Researcher: The target is a RidA-family protein from Alphaproteobacteria, and the sequence may be only one domain of it. The site combines part of a helix, several loops and the edge of a strand, and it is rich in arginine. The binder is a minibinder of 83 residues.

Target sequence: MHRKIRPAELRTNPNYSHGIEVAPGNRFLAVAGQTGQRPDGSVPDGIAAQADLAWANVLTVLRETGMGPEHIVHYTSYIVSGVDTGPYDEARLRHLGAARPASTKIIVAGLARPELLCEVQAFAAAPVGTEEPVV
Starting binder sequence: SLMEKQFLAKVRVLVEEAFEEFKDKIPDAKALKAKVLDETQDGFAELEVEFEVWSPSLGEKLQDEMKKMIADIVDEHDRRVNN

The predicted pose of the binder on its target:
């Protein structure tokens, strides 16, 4: 478990930690931005379905290296302007479970494809030797 | 709702355990409230999983109720100690 940093001088936010400290002896994973795309490239209608799939895709990348949401250090949420953020936030919390990584949320004018409504990039870390993939 | 009452009953256990651990270590009431709040966050998140609290607005409401609970317990303690 990485150390959650919650300074008393900063406002407490239940949805994220102000920092996550990673000690020596951890392997690092950068998760490329995930969108609400299915393997065939199709995109479901609406932010609720896209957010659920984007987060599921993040978790899929984590699982390839023996990681879970508790190993996420920081994630950034990109949400297209005008989109209702409520269903995105609900999907995020559901996929994170009890994990509270550091977080940034940004409203953007658009994403790489016009039908995409959200994107999530993440960085994760786990102790060396924790379910490392066979190479 | 009944779910919220059951959730908050479990939160009270977390709060009381943290309060008992730190009440004699932290004399300043503001600092004690902050410490108890911080110490209960991991357990609160686990309760959110248990009760499937996936609405951020419901989570914030329940956090506010926990903060009130902490303030009540710590302020009562402070009045008793500083009688």

What holds the two together at the outset?

Modeller: Two binder helices and the loop between them. On helix 2, Asp38 and Asp42 form salt bridges with the target's Arg6, and Asp42 also reaches its Lys4. Further along, Ala45 and Val49 lie against the target's Ala98, and Glu48 pairs with its Arg100. In the loop, Trp54 covers the target's Leu93 and Arg94. On helix 3, Pro56 meets Asp89 and Leu93, while Glu60 and Gln63 rest on Pro14. All of this is computed, poses and verdicts alike; no experiment stands behind it.

Researcher: Trial 1 is Q41E, on helix 2. Gln41 packs against the target's Arg6. What does a negative charge do there?

Modeller: It gives a poorer predicted binder, so the parent stays as it is. No reliable pose emerges for Glu41, so its contacts are unknown. The result is hard to explain, since an acid near an arginine looks favourable on paper.

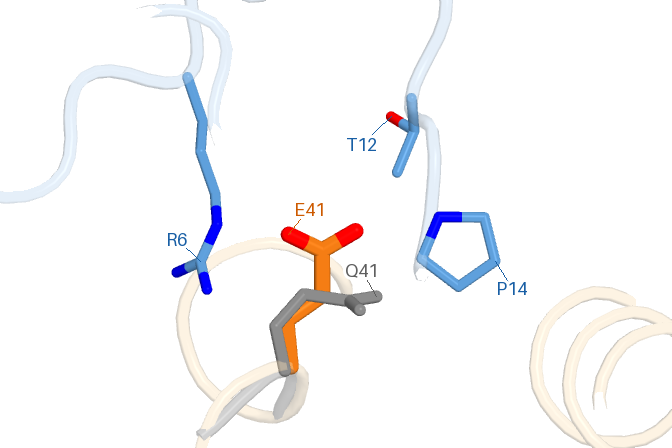
Q41E laid onto the parent's pose, with the old side chain gray, the new one orange and the target's Arg6, Thr12 and Pro14 blue. Only one of the repeated predictions is pictured each time, with dashes for its possible hydrogen bonds; only those that persist from model to model count as bonds in the text.

Researcher: Trial 2 is S55D, in the loop beside Trp54. Ser55 only grazes the target's Glu90.

Modeller: The variant scores above the parent and replaces it, so Asp55 is carried forward. Yet Asp55 sits close to Glu90, and two negative charges should repel. The contacts therefore don't account for the gain.

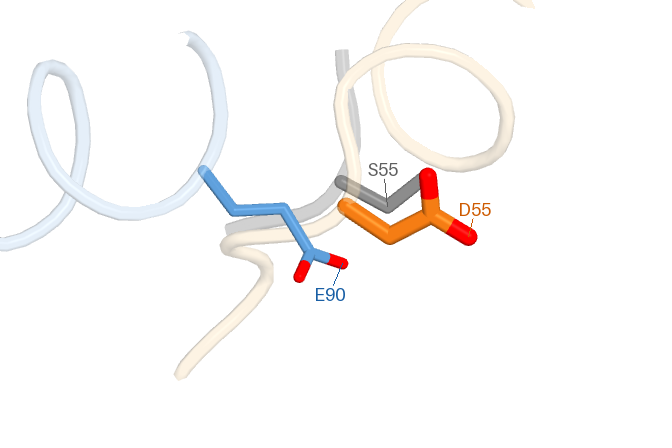
S55D, with the target's Glu90.

Researcher: Trial 3 is V49Q. Val49, on helix 2, sits against the target's Gly97 and Ala98.

Modeller: Predicted affinity is lower, and Val49 stays. The model doesn't settle on a placement for Gln49. A likely reason is polarity: Gln brings a polar group to a spot where Val offers a nonpolar surface to Ala98.

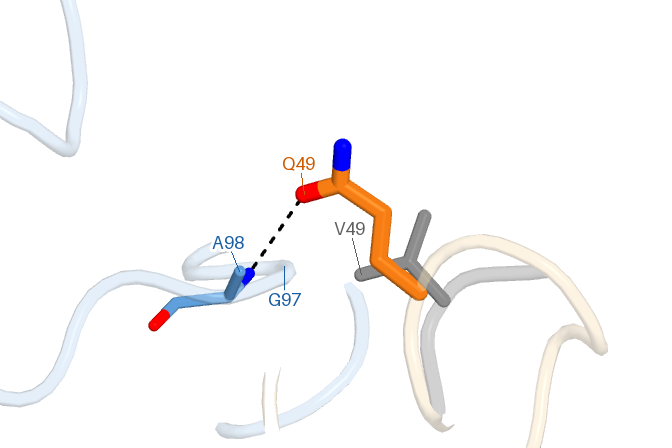
V49Q, with the target's Gly97 and Ala98.

Researcher: Trial 4 pairs two replacements, A45L on helix 2 and W54Y in the loop. Ala45 touches the target's Ala98; Trp54 covers Leu93 and Arg94.

Modeller: The pair scores far below the parent, which is kept. Neither new side chain has a trustworthy position. Leu is bulkier than Ala, and Tyr is smaller than Trp, but this trial can't say which change does the damage.

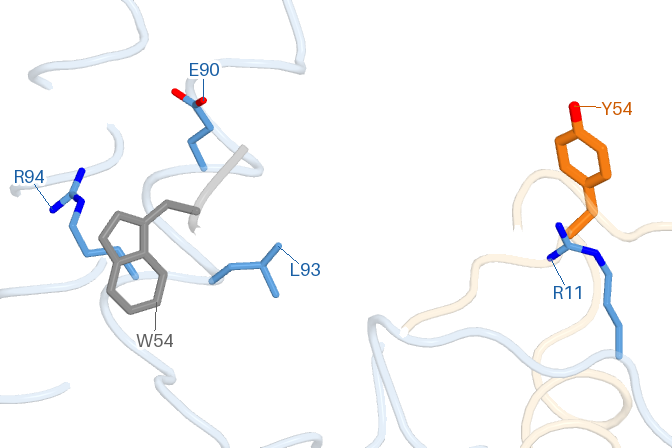
W54Y from the paired variant, laid onto the parent's pose, with the target's Arg11, Glu90, Leu93 and Arg94.

Researcher: Trial 5 is another pair on helix 2, D38A with A45I. In the current parent, Asp38 makes only slight contact with the target's Arg6, and Ala45 still packs on Ala98.

Modeller: The predicted effect is strongly negative, and both original residues remain. The variant's contacts can't be read. The pair removes a negative charge near Arg6 and adds bulk near Ala98; either could contribute, and the two aren't separated.

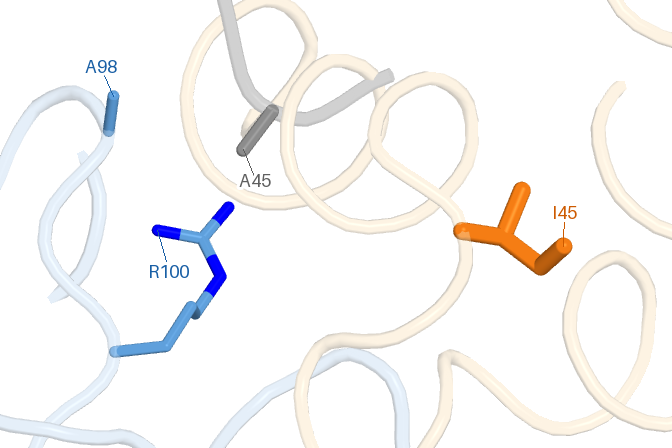
A45I from the paired variant, laid onto the parent's pose, with the target's Ala98 and Arg100.

Researcher: Trial 6 is L37V, near the start of helix 2. Leu37 has only a light touch on the target's Thr12. Does trimming it matter?

Modeller: Very much: this is a far poorer predicted binder, and Leu37 stays. Val37 has no dependable pose. So slight a contact doesn't explain so large a drop.

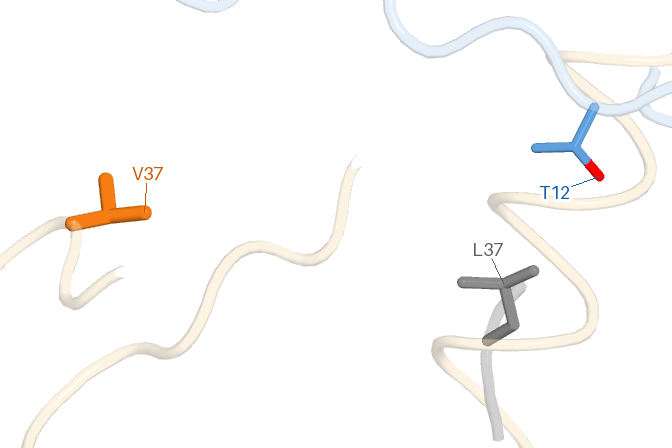
L37V laid onto the parent's pose, with the target's Thr12.

Researcher: Trial 7 joins V49Q to W54L. Val49 lies on the target's Gly97 and Ala98, and Trp54 on its Leu93 and Arg94.

Modeller: Predicted affinity falls a long way, and the parent is unchanged. Neither new residue is placed with confidence. V49Q alone costs less against this same parent, so W54L probably adds to the loss, perhaps because Leu is smaller and not aromatic.

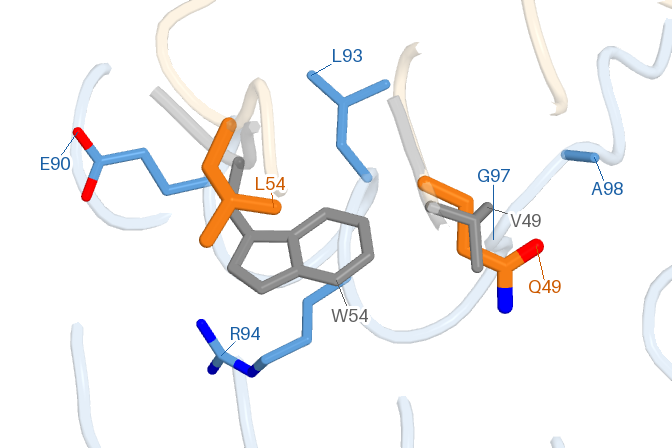
W54L and V49Q, with the target's Glu90, Leu93, Arg94, Gly97 and Ala98.

Researcher: Trial 8 is W54R, alone. It puts a positive charge where Trp54 packs on the target's Leu93 and Arg94.

Modeller: The variant scores far below the parent, so Trp54 stays. Where Arg54 goes is unclear. The replacement gives up the aromatic ring and brings a positive charge to a region that already holds the target's Arg94, which plausibly works against it.

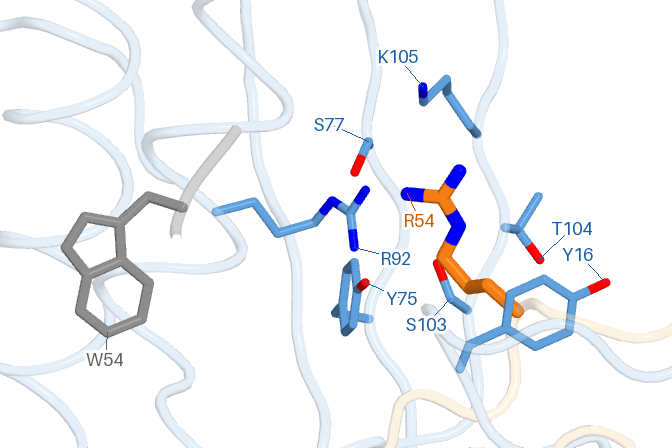
W54R laid onto the parent's pose, with the target's Tyr16, Tyr75, Ser77, Arg92, Ser103, Thr104 and Lys105.

Researcher: Trial 9 is W54Y by itself, which keeps an aromatic ring against the target's Leu93 and Arg94.

Modeller: It is still a far poorer predicted binder, and Trp54 is retained. The pose of Tyr54 is not reliable. The smaller ring may cover less of the target. This single replacement also shows that W54Y is enough to cause a large drop without A45L.

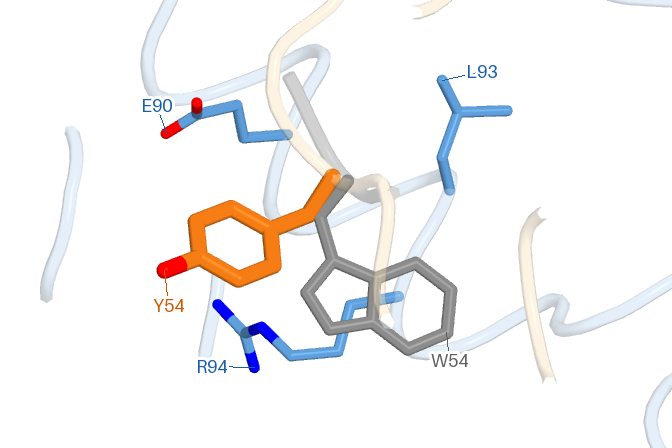
W54Y laid onto the parent's pose, with the target's Glu90, Leu93 and Arg94.

Researcher: Trial 10 is E48Q, on helix 2. Glu48 forms a salt bridge with the target's Arg100, and Gln has no charge to offer.

Modeller: The predicted effect is positive, and Gln48 enters the parent. It keeps hold of Arg100 through a hydrogen bond. Elsewhere, Gln41 now packs on the target's Thr12, Phe44 on Pro14 and Ala45 on Arg100, while Asp55 no longer crowds Glu90. That broader packing may outweigh the lost salt bridge.

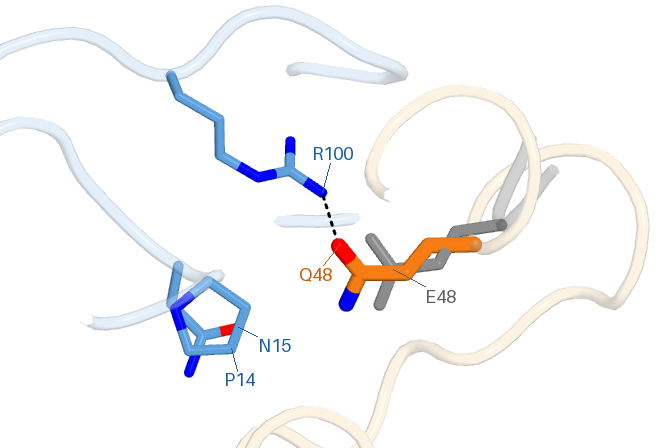
E48Q, with the target's Pro14, Asn15 and Arg100.

Researcher: Trial 11 brings W54Y to this new parent, where Trp54 touches the target's Glu90 as well as Leu93 and Arg94.

Modeller: Predicted affinity is again much lower, and Trp54 stays. Tyr54 has no pose worth interpreting. The smaller ring remains a reasonable suspect.

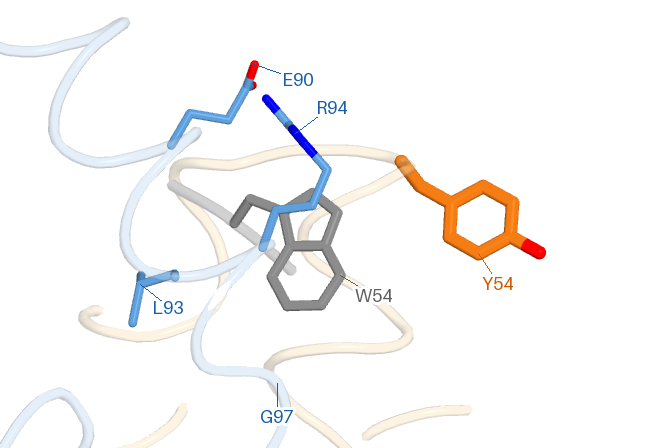
W54Y laid onto the parent's pose, with the target's Glu90, Leu93, Arg94 and Gly97.

Researcher: Trial 12 is A45N. Ala45 packs on the target's Ala98 and Arg100, and Asn is larger and polar.

Modeller: The variant scores below the parent, so Ala45 stays. This time the contacts are clear. The Asn45 side chain hydrogen-bonds to the backbone of the target's Pro14 and still packs on Ala98 and Arg100, and Gln63 gains a hydrogen bond to Thr12. However, Gln41 loses its packing on Thr12, the backbone of Pro56 loses its hydrogen bond to Asn15, and Lys67 loses one to the backbone of Thr12. Those losses may outweigh the gains.

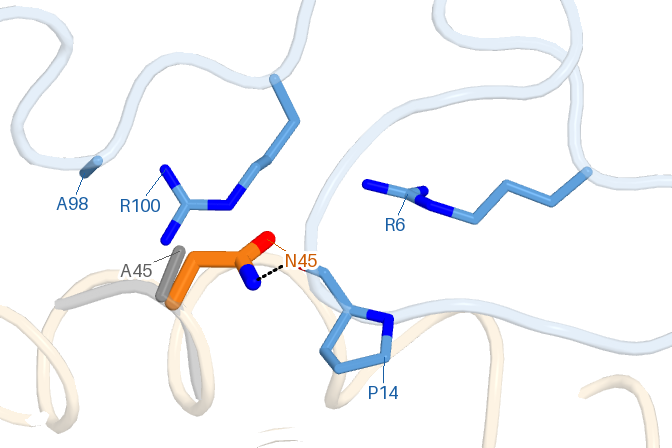
A45N, with the target's Arg6, Pro14, Ala98 and Arg100.

Researcher: Trial 13 combines Q41S on helix 2 with P56E on helix 3. Gln41 packs on the target's Arg6 and Thr12. Pro56 packs on Asp89 and Leu93, and its backbone hydrogen-bonds to Asn15.

Modeller: This is a far poorer predicted binder, and neither replacement is kept. The new contacts can't be trusted. Glu56 would bring a negative charge towards Asp89, which may hurt, but the trial doesn't separate it from Q41S.

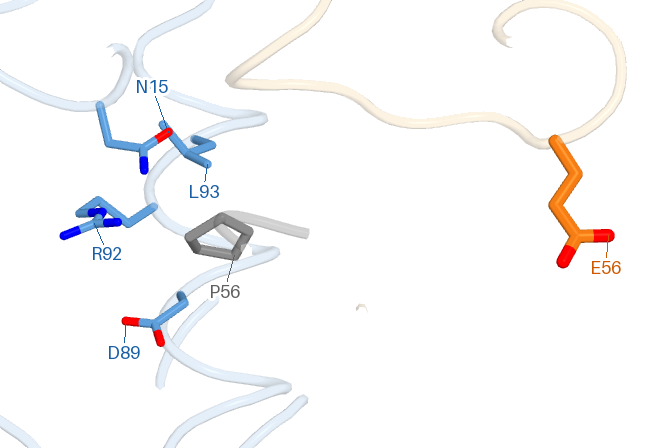
P56E from the paired variant, laid onto the parent's pose, with the target's Asn15, Asp89, Arg92 and Leu93.

Researcher: Trial 14 is Q41M, swapping a polar side chain for a nonpolar one of similar length against the target's Arg6 and Thr12.

Modeller: The two designs are about level, so the parent keeps Gln41. Met41 packs on the same Arg6 and Thr12, and Gln63 now touches Thr12 too. Similar size and unchanged contacts fit an even result.

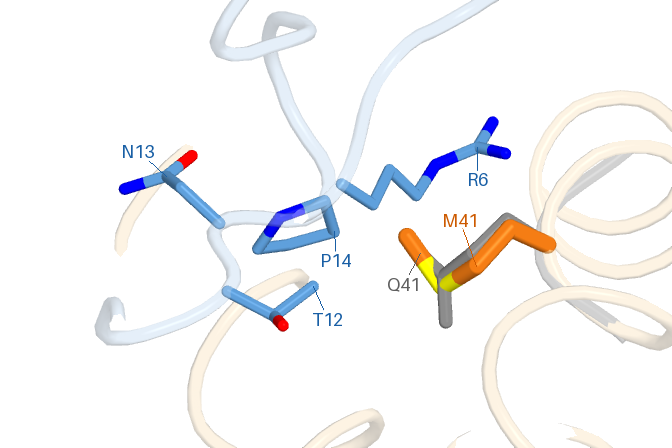
Q41M, with the target's Arg6, Thr12, Asn13 and Pro14.

Researcher: Trial 15 returns to position 37 with L37I. Leu37 still only brushes the target's Thr12, and Ile is the same size.

Modeller: Predicted affinity is far lower, and Leu37 stays. Ile37 isn't confidently placed. Lost bulk can't be the reason here. Val and Ile both branch next to the backbone, which generally suits a helix less well than Leu does, so the trouble may lie in the binder's own fold; that is only a guess.

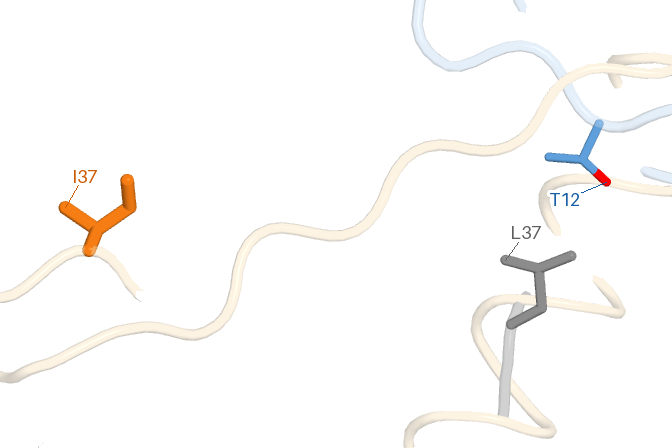
L37I laid onto the parent's pose, with the target's Thr12.

Researcher: Trial 16 pairs Q48M on helix 2 with G59A on helix 3. Gln48 hydrogen-bonds to the target's Arg100, and Gly59 scarcely meets Pro14.

Modeller: The pair scores above the parent, and both replacements are carried forward. Met48 packs on the target's Leu93 and Arg100, and Ala59 now packs on Pro14. More nonpolar surface at both places may help, though the gain can't be divided between them.

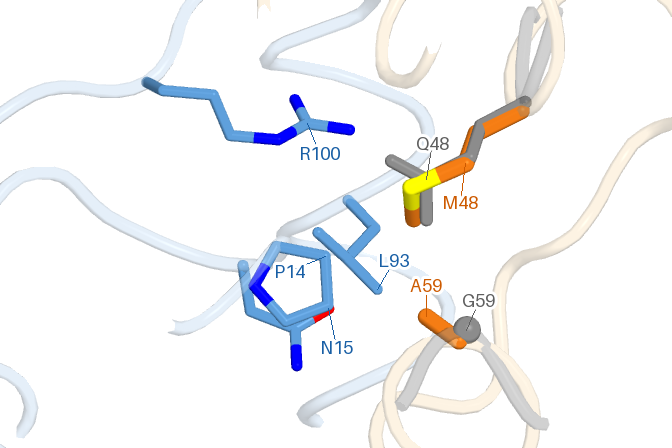
Q48M and G59A, with the target's Pro14, Asn15, Leu93 and Arg100.

Researcher: Trial 17 tries Q41M in this updated parent. Gln41 again packs on the target's Arg6 and Thr12.

Modeller: There is next to no predicted change, and Gln41 stays. Met41 keeps both contacts and adds Pro14, but the extra touch brings no visible benefit. As before, the two side chains are similar in size.

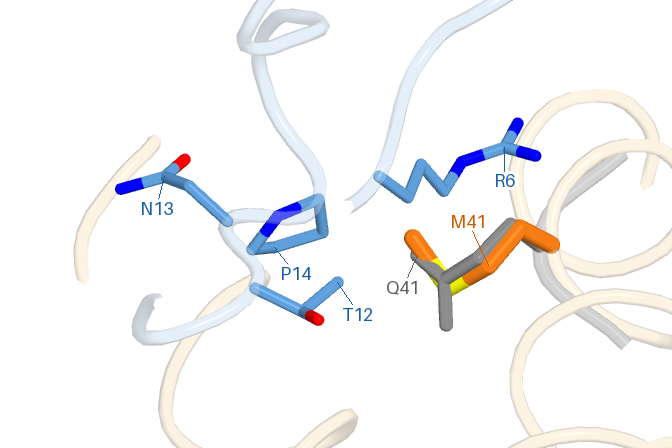
Q41M, with the target's Arg6, Thr12, Asn13 and Pro14.

Researcher: Trial 18 is W54Y in the same parent. Trp54 packs on the target's Glu90, Leu93 and Arg94.

Modeller: Here the variant matches the parent, which keeps Trp54. Tyr54 is now placed clearly and packs on the same three residues. Met48 and Ala59 are what differ from the earlier background, so they may make the smaller ring tolerable, but the contacts don't show how.

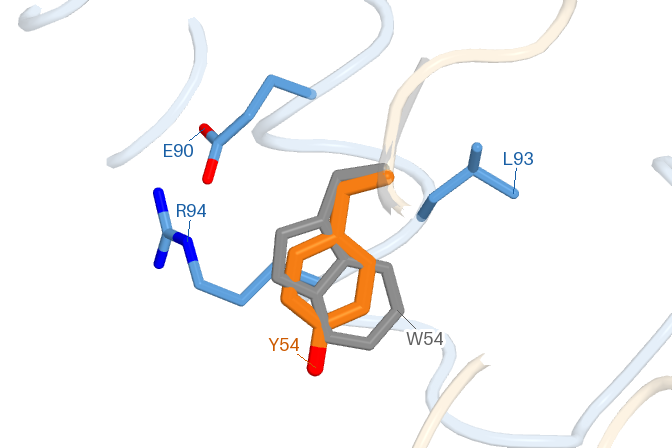
W54Y, with the target's Glu90, Leu93 and Arg94.

Researcher: Which design stands as the best, and how does it compare with the start?

Modeller: It is the parent from trial 16, carrying S55D, G59A and, at position 48, Met in place of the original Glu. It is a far better predicted binder than the starting design, with a confident modelled interface.

Final binder sequence: SLMEKQFLAKVRVLVEEAFEEFKDKIPDAKALKAKVLDETQDGFAELMVEFEVWDPSLAEKLQDEMKKMIADIVDEHDRRVNN

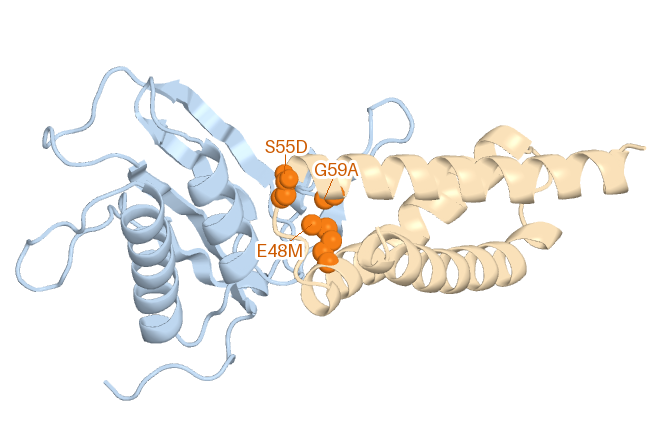
The whole final complex, with the target pale blue, the binder pale orange and the side chains that differ from the start shown as orange spheres.

Researcher: What does this target want from a binder?

Modeller: The predictions favor acids facing its basic edge: Asp38 and Asp42 by Arg6 and Lys4, and Asp64 by Arg11. That rests mostly on the modelled contacts, since Asp38 is replaced only within a pair and the other two never. More acid isn't always better, as Q41E shows; position 41 accepts Gln or Met equally.

In the middle of helix 2, the predictions favor a nonpolar residue at 49 and small Ala at 45. Gln49 and Asn45 each do worse alone, while larger nonpolar residues at 45 are seen only in losing pairs. Position 48 doesn't need a charge to meet Arg100: Gln beats Glu, and Met does well alongside Ala59.

Trp54 is the safest choice over Leu93 and Arg94. Arg fails there, Leu fails in a pair, and Tyr holds its own only in the final background. Leu37 should stay, although its contacts don't say why. Pro56 is worth keeping against Leu93, with the caution that P56E is tested only beside Q41S. Ala59 adds packing on Pro14, and Asp55 is favored for reasons the contacts leave open.